# Reshaping a nanobody's interface with a BolA-like protein

The starting design is a 119-residue nanobody modelled against a helix and a neighbouring strand of a eukaryotic BolA-like protein.

Target: MVTPAEISQKLESALQVTYVQVEDNSDGCGTKFSIIVVSPLFEGMGLLQRQRAVNDALKEEMSSIHALQMKTWTPAQFEQKKSQQSGEQ

Starting binder: EVQLVESGGGVVQPGGSLRLSCAASGFSIRFYAMSWVRQAPGKGPEWVSRIGSSGLVTYYADSVKGRFTISRDNSKNTLYLQMNSLRPEDTALYYCARWLGGPNSYDSSSQGTLVTVSS

Computed backbone of the complex, before any changes:
Amino acid sequence: MVTPAEISQKLESALQVTYVQVEDNSDGCGTKFSIIVVSPLFEGMGLLQRQRAVNDALKEEMSSIHALQMKTWTPAQFEQKKSQQSGEQ
Amino acid sequence: EVQLVESGGGVVQPGGSLRLSCAASGFSIRFYAMSWVRQAPGKGPEWVSRIGSSGLVTYYADSVKGRFTISRDNSKNTLYLQMNSLRPEDTALYYCARWLGGPNSYDSSSQGTLVTVSS
Repeated sequence: MVTPAEISQKLESALQVTYVQVEDNSDGCGTKFSIIVVSPLFEGMGLLQRQRAVNDALKEEMSSIHALQMKTWTPAQFEQKKSQQSGEQ
Repeated sequence: EVQLVESGGGVVQPGGSLRLSCAASGFSIRFYAMSWVRQAPGKGPEWVSRIGSSGLVTYYADSVKGRFTISRDNSKNTLYLQMNSLRPEDTALYYCARWLGGPNSYDSSSQGTLVTVSS
């Protein structure tokens, strides 16, 4: 069974992650996840390259994961997303 | 404005313990990996420890491994460094910083807190 903590640890260890959020969407069954991963390594990468980097970091866990939704942002993109959310007031 | 304010420093005998705090304001630490850095008198900055945004991954300089523990409390917007088994060579100005995603990549704009270890 794969946990959000295990996914967070793998990503933080592999990808110079400045922020990570992992949510289990399978009611705790450990088979469906949504993640946000923020890293300066993603600068200069297209979306497919970023997705490959995440999949590579999680290669041992992927056999247990049925669905993985991911948002792969640079720190600049993440700051923009936070500003948009703050401005909703 | 973004501010980091360190506290908990002081004078302690060798073998003693101190707990440092770093209170953040103007931003939420939950969105960042955070570090402790120290600067001994007459020396350049030395990285001490880092903790990931999730709180699950920690790293330590070899010189402090096994003696220091980094932690965070995102609900209090505060970073901590528990220092045990202190030695005279731990004497330094300690400050916290946001880690910017590479070696020696820190946002260091704080005053720091002084730790002196002497008999």

Numbering is sequential along each chain, with no antibody scheme. In the binder's first recognition loop, CDR1, Phe31 touches target Tyr19, Phe78 and Lys82, while binder Ala33 pairs backbones with target Thr18. In CDR2, Ser53 and Ser54 hydrogen-bond to Glu12 on the target helix. In CDR3, Trp99 rests against target Gln16.

All structures and effects here come from comparing computer predictions, with nothing measured. Each candidate is built on the best design so far, called the baseline.

## L56N

In CDR2, Leu56 touches target Ala5. With L56N in place, the target is predicted to be engaged better than by the starting design. Asn56 hydrogen-bonds to target Gln9, suggesting that an amide suits this polar surface. Binder Phe31 also leaves target Phe78 and Lys82 to touch Gln21 and pair backbones with Val20. The change is kept.

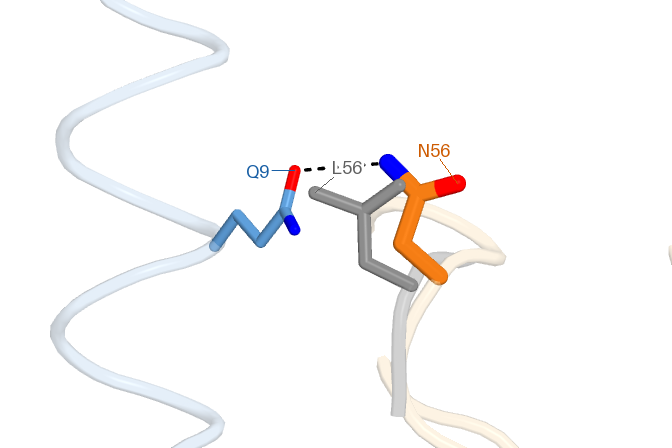
L56N beside target Gln9, with the old side chain gray, the new one orange and the target blue. Only one of the repeated predictions is pictured each time, with dashes for its possible hydrogen bonds; some don't hold up in repeat predictions, and the text doesn't count them.

## S53A+Y106P

Binder Ser53 bonds to target Glu12 through both backbone and hydroxyl, while Tyr106 in CDR3 has no lasting contact. Predicted binding strength for this variant seems higher than for the baseline. Ala53 retains the backbone bond, Pro106 makes no steady contact either, and binder Ser54 now touches target Gln9. This comparison cannot separate the changes, and both carry forward.

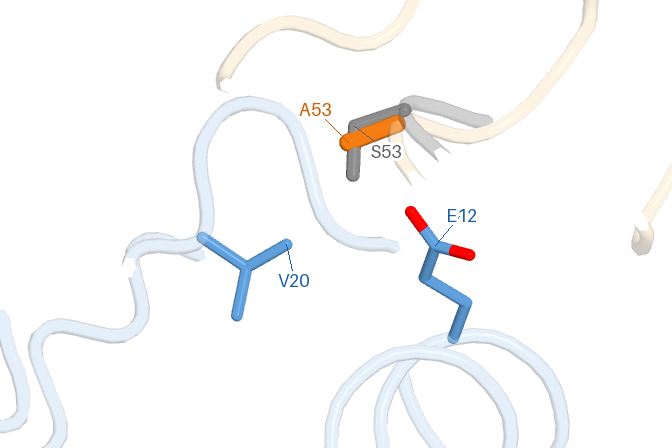
S53A with target Glu12 and Val20.

## S54H+N56L

Binder Ser54 hydrogen-bonds to target Glu12, and binder Asn56 to target Gln9. What this variant is expected to do to binding is reduce it sharply. No reliable placement emerges. Losing both small polar side chains may unmoor CDR2 from the helix.

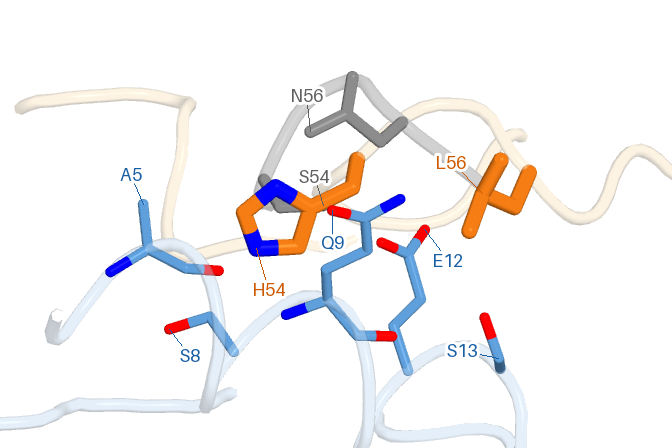
S54H+N56L with target Gln9, Glu12 and Ser13.

## Y32F

In CDR1, Tyr32 lies against target Tyr19. What Y32F produces in the model is essentially unaltered binding. Phe32 touches target Tyr19 and Phe78, so the hydroxyl appears dispensable. The baseline retains tyrosine.

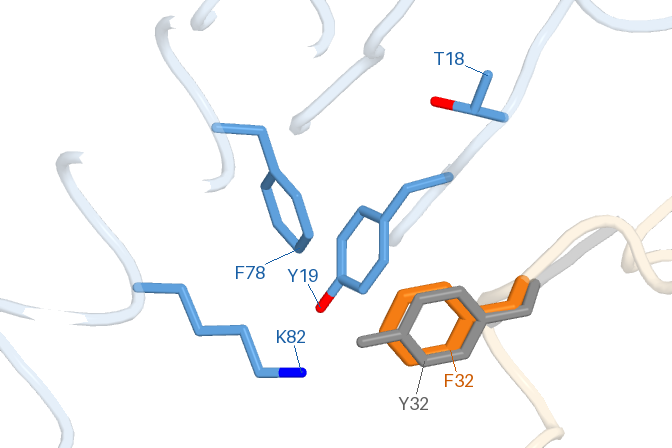
Y32F with target Tyr19 and Phe78.

## V57I

Val57 in CDR2 rests against target Glu12. Set against the baseline, the V57I variant's predicted binding is judged worse. Ile57 keeps that contact and reaches target Ser13, so the contacts alone do not explain the decline.

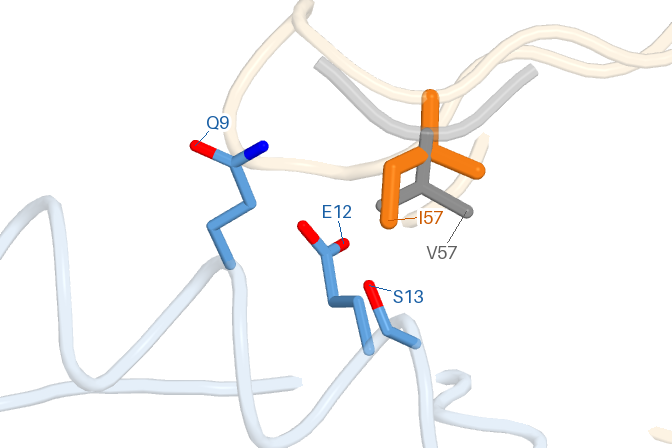
V57I with target Gln9, Glu12 and Ser13.

## L100I

Leu100 in CDR3 only grazes target Thr18 and Pro75. With L100I in place, the target is predicted to be engaged about as well as by the baseline. Ile100 is equally peripheral, which probably makes its branching unimportant. Leucine stays.

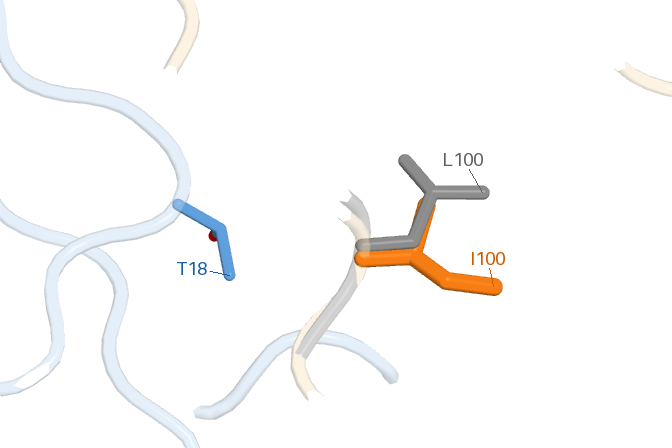
L100I beside target Thr18.

## S54T

Binder Ser54 touches target Gln9 and bonds to Glu12 through backbone and hydroxyl. Computed binding strength for S54T seems higher than for the baseline. Thr54 preserves both bonds and nestles against target Ser8, Gln9 and Glu12, while binder Asn56 switches its hydrogen bond to target Ser13. The added methyl likely improves the fit without sacrificing the hydroxyl. This becomes the baseline.

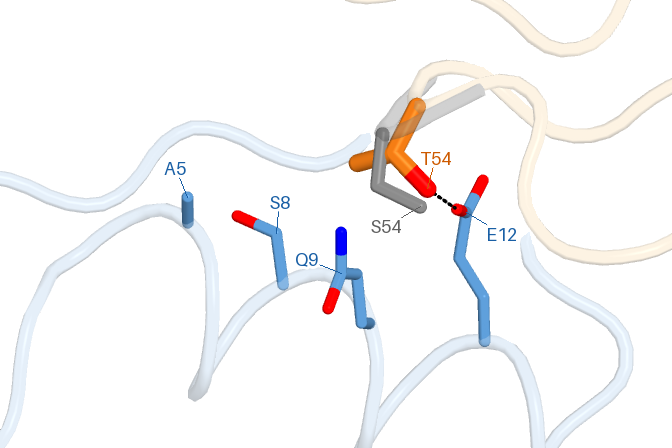
S54T with target Ser8, Gln9 and Glu12.

## V57Y

Binder Val57 still contacts target Glu12. What V57Y does to modelled binding is reduce it greatly. Tyr57 touches target Glu12 and Ser13, but binder Asn56 loses its bond to that serine, and binder Trp99 parts from target Pro40. The large ring may disturb how the nanobody sits.

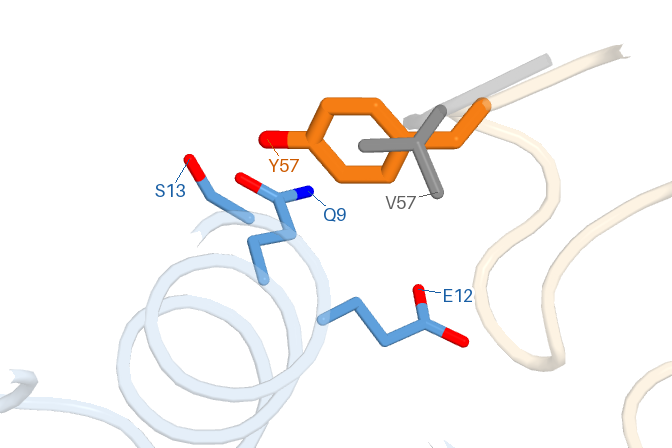
V57Y with target Gln9, Glu12 and Ser13.

## Y32R

In the current baseline, binder Tyr32 meets both Tyr19 and Phe78 of the target. What Y32R produces is much weaker predicted binding. Arg32 keeps only the Tyr19 contact and lies near target Lys82, where the positive charges probably repel. Binder Thr54 also loses part of its hold on the helix.

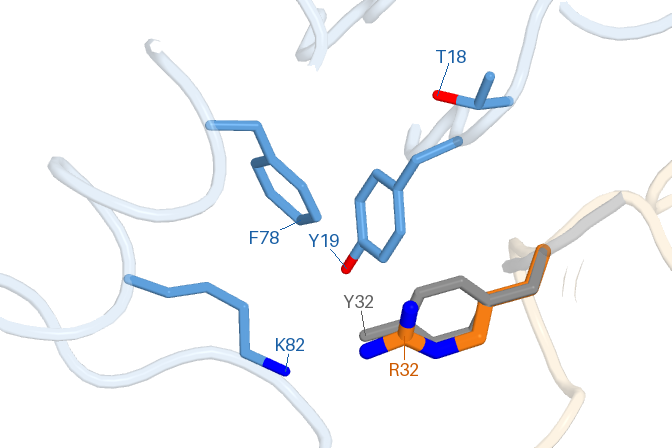
Y32R with target Tyr19, Phe78 and Lys82.

## F31Y

Binder Phe31 touches target Tyr19 and Gln21 and pairs backbones with Val20. Compared with the baseline, F31Y is judged worse in computed binding. Tyr31 retains these interactions and adds contact with target Val20, leaving no clear explanation for the hydroxyl's cost.

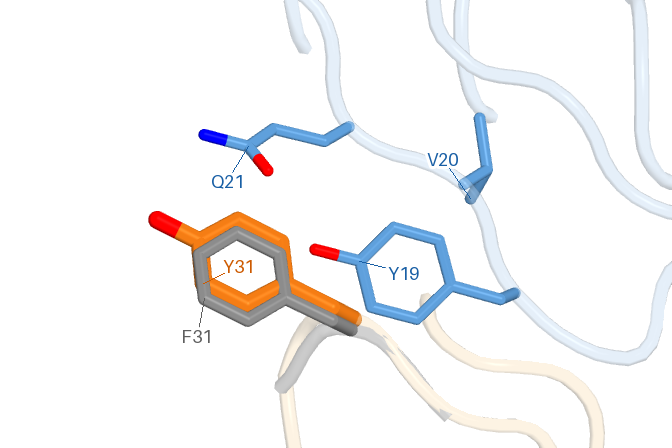
F31Y with target Tyr19, Val20 and Gln21.

## Y32T

This change replaces the binder ring that meets target Tyr19 and Phe78. With Y32T in place, the target is predicted to be engaged less well than by the baseline. Thr32 merely brushes target Thr18 and Tyr19, and is probably too short to cover the aromatic patch.

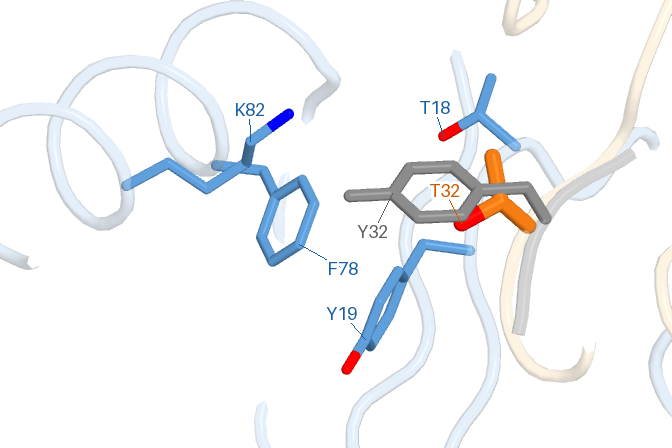
Y32T with target Thr18, Tyr19 and Phe78.

## A53Y

Binder Ala53 bonds to target Glu12 through its backbone. Predicted binding strength for A53Y seems far lower than for the baseline. The nanobody cannot be placed with confidence, plausibly because there is no room for a ring between the target's helix and strand.

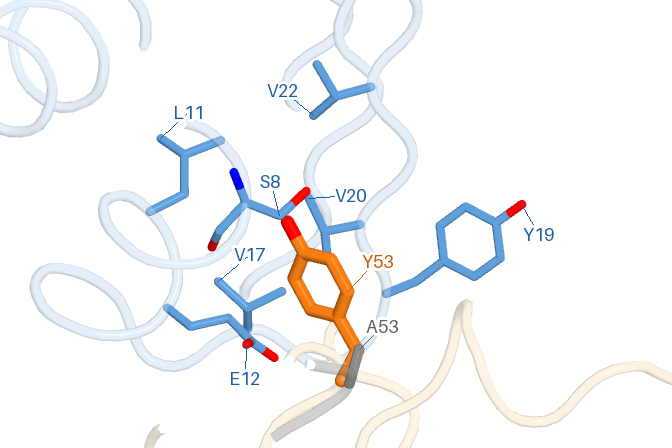
A53Y overlaid on the baseline pose, with target Glu12, Tyr19 and Val20.

## Y32S

Here serine replaces binder Tyr32, the partner of target Tyr19 and Phe78. What Y32S is expected to do to binding is reduce it. Ser32 scarcely reaches target Thr18 and Tyr19, and binder Asn56 shifts its bond from target Ser13 back to Gln9. As with threonine, lost aromatic contact is the likely cost.

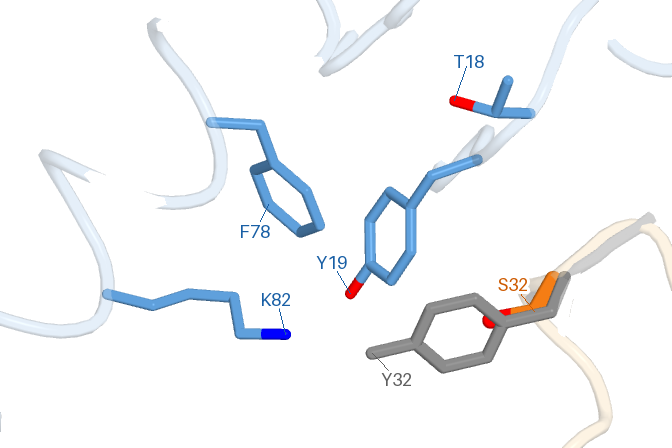
Y32S with target Thr18, Tyr19 and Phe78.

## G52A

Gly52 in CDR2 makes only faint contact with target Glu12. What G52A produces in the prediction is far weaker binding. Ala52 gains no contact, and binder Val57 loses its own with target Glu12. Even a methyl may crowd the loop or alter its shape.

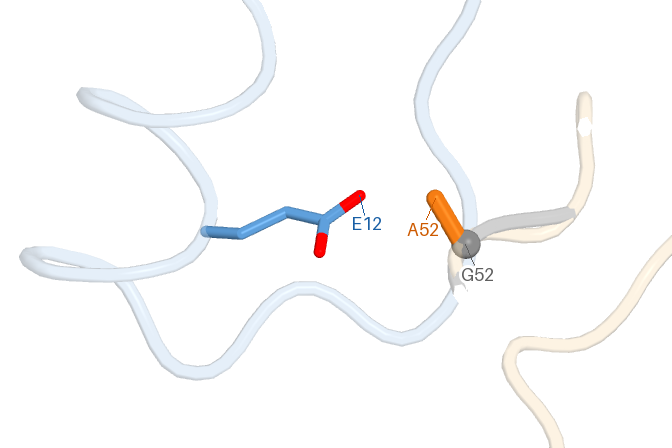
G52A beside target Glu12.

## G55I

Gly55, also in CDR2, just skims target Glu12. Weighed against the baseline, the G55I variant's predicted binding is judged far worse. No dependable complex emerges. The loop may need a backbone turn that glycine adopts easily and isoleucine resists.

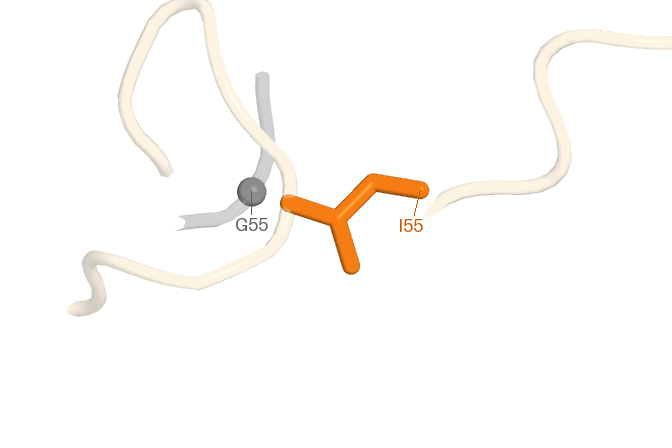
G55I, with no target residue close enough to be drawn.

## T54N+N56L

Binder Thr54 and Asn56 hydrogen-bond to target Glu12 and Ser13, respectively. With T54N+N56L in place, the modelled target is engaged far worse than by the baseline. The nanobody shifts: Asn54 bonds to target Ser8 and Val20, Leu56 meets target Pro4 and Ala5, and binder Phe31 loses its backbone pairing. Together the changes seem to pull the interface out of register.

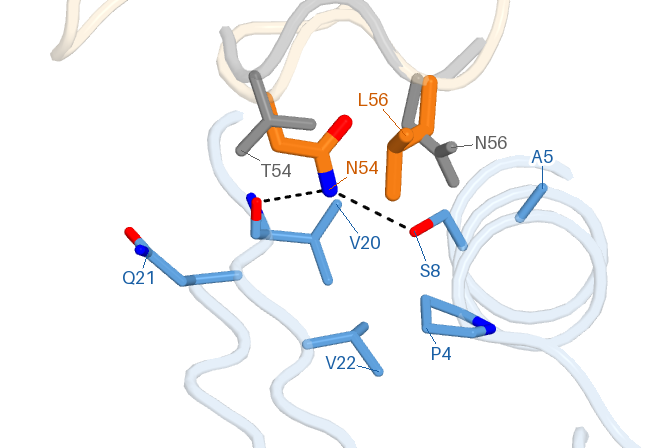
T54N+N56L with target Pro4, Ala5, Ser8 and Val20.

## T54H+G101I

Binder Thr54 fits against target Ser8, Gln9 and Glu12, while Gly101 in CDR3 lightly touches target Thr18, Pro40 and Pro75. Computed binding strength for this variant seems far lower than for the baseline. Its placement is uncertain, and added bulk at either position could be responsible.

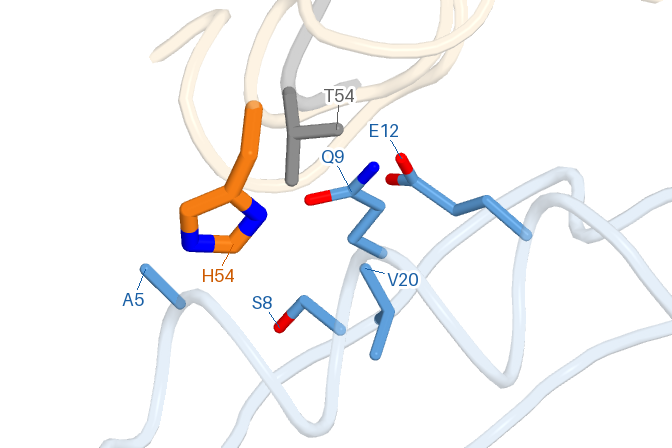
T54H with target Ser8, Gln9 and Glu12.

## A53S

This change restores the starting serine at binder position 53, whose backbone bonds to target Glu12. What A53S does to predicted binding is reduce it steeply. Ser53 gives up that bond, touching target Tyr19 and bonding to the Val20 backbone instead. Binder Phe31 loses its own bond there and returns to target Phe78 and Lys82. The hydroxyl seems to compete for the strand edge, which suggests that alanine contributes to the gain from S53A+Y106P.

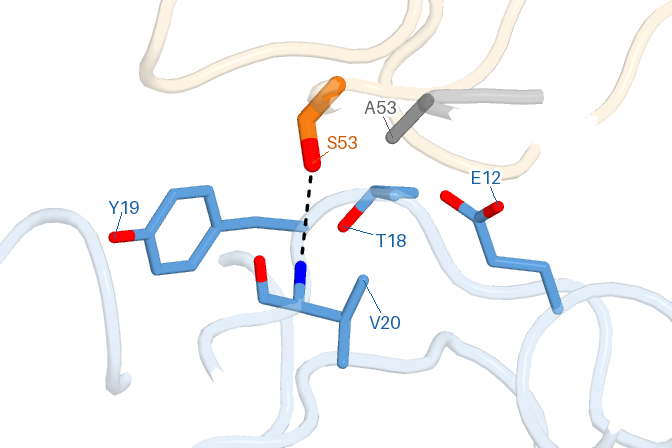
A53S with target Glu12, Tyr19 and Val20.

## G52R

Binder Gly52 sits just within reach of target Glu12. What G52R produces is much weaker computed binding. No convincing arrangement is found. Together with G52A, this suggests that the position has little tolerance for a side chain.

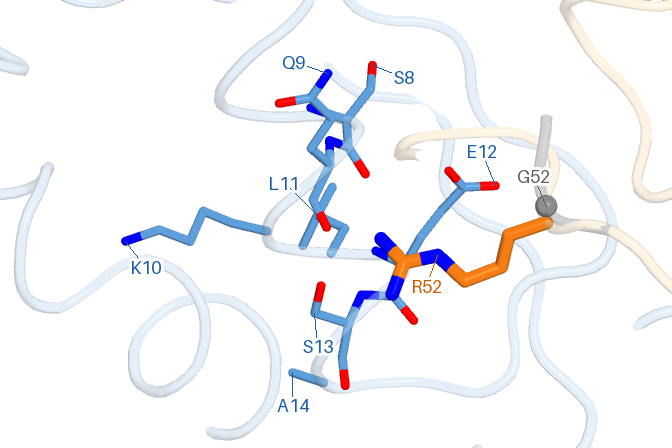
G52R overlaid on the baseline pose, with target residues Ser8 through Ala14.

## The resulting design: S53A+S54T+N56 from L56N+Y106P

The best design carries S53A+S54T+L56N+Y106P. It is predicted to bind far better than the start, with a confidently modelled interface.

Final binder: EVQLVESGGGVVQPGGSLRLSCAASGFSIRFYAMSWVRQAPGKGPEWVSRIGATGNVTYYADSVKGRFTISRDNSKNTLYLQMNSLRPEDTALYYCARWLGGPNSPDSSSQGTLVTVSS

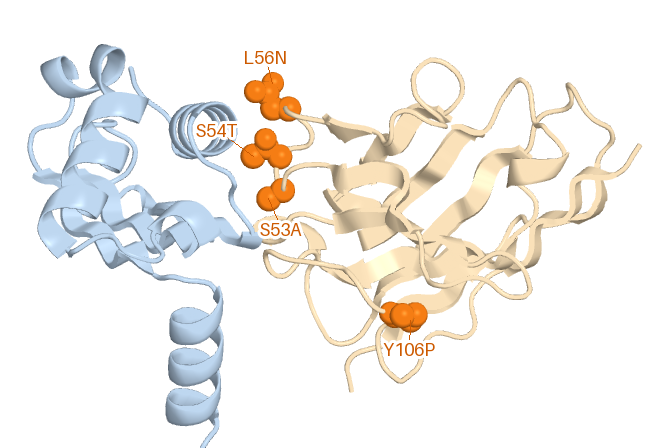
The final complex, with the target pale blue, the binder pale orange and the changed side chains as orange spheres.

## What this target wants from a binder

The predictions favor a binder that holds the target helix around Glu12 while pairing backbones with the adjacent strand. At the helix, they prefer a compact CDR2: alanine at 53, threonine at 54 for both hydrogen bonding and close fit, polar asparagine at 56, valine at 57, and glycines at 52 and 55.

At the strand, binder Phe31 and Ala33 pair with target Val20 and Thr18, and binder Trp99 covers target Gln16 through Thr18 and Pro40, although alternatives to Ala33 and Trp99 are untested. Binder position 31 favors phenylalanine over tyrosine, while position 32 accepts either ring against target Tyr19 and Phe78. Binder position 100 tolerates leucine or isoleucine, and the separate value of Pro106 is unknown.

The predictions argue against bulky side chains in CDR2, a hydroxyl at binder position 53, and either a short side chain at position 32 or a positive charge there, close to target Lys82.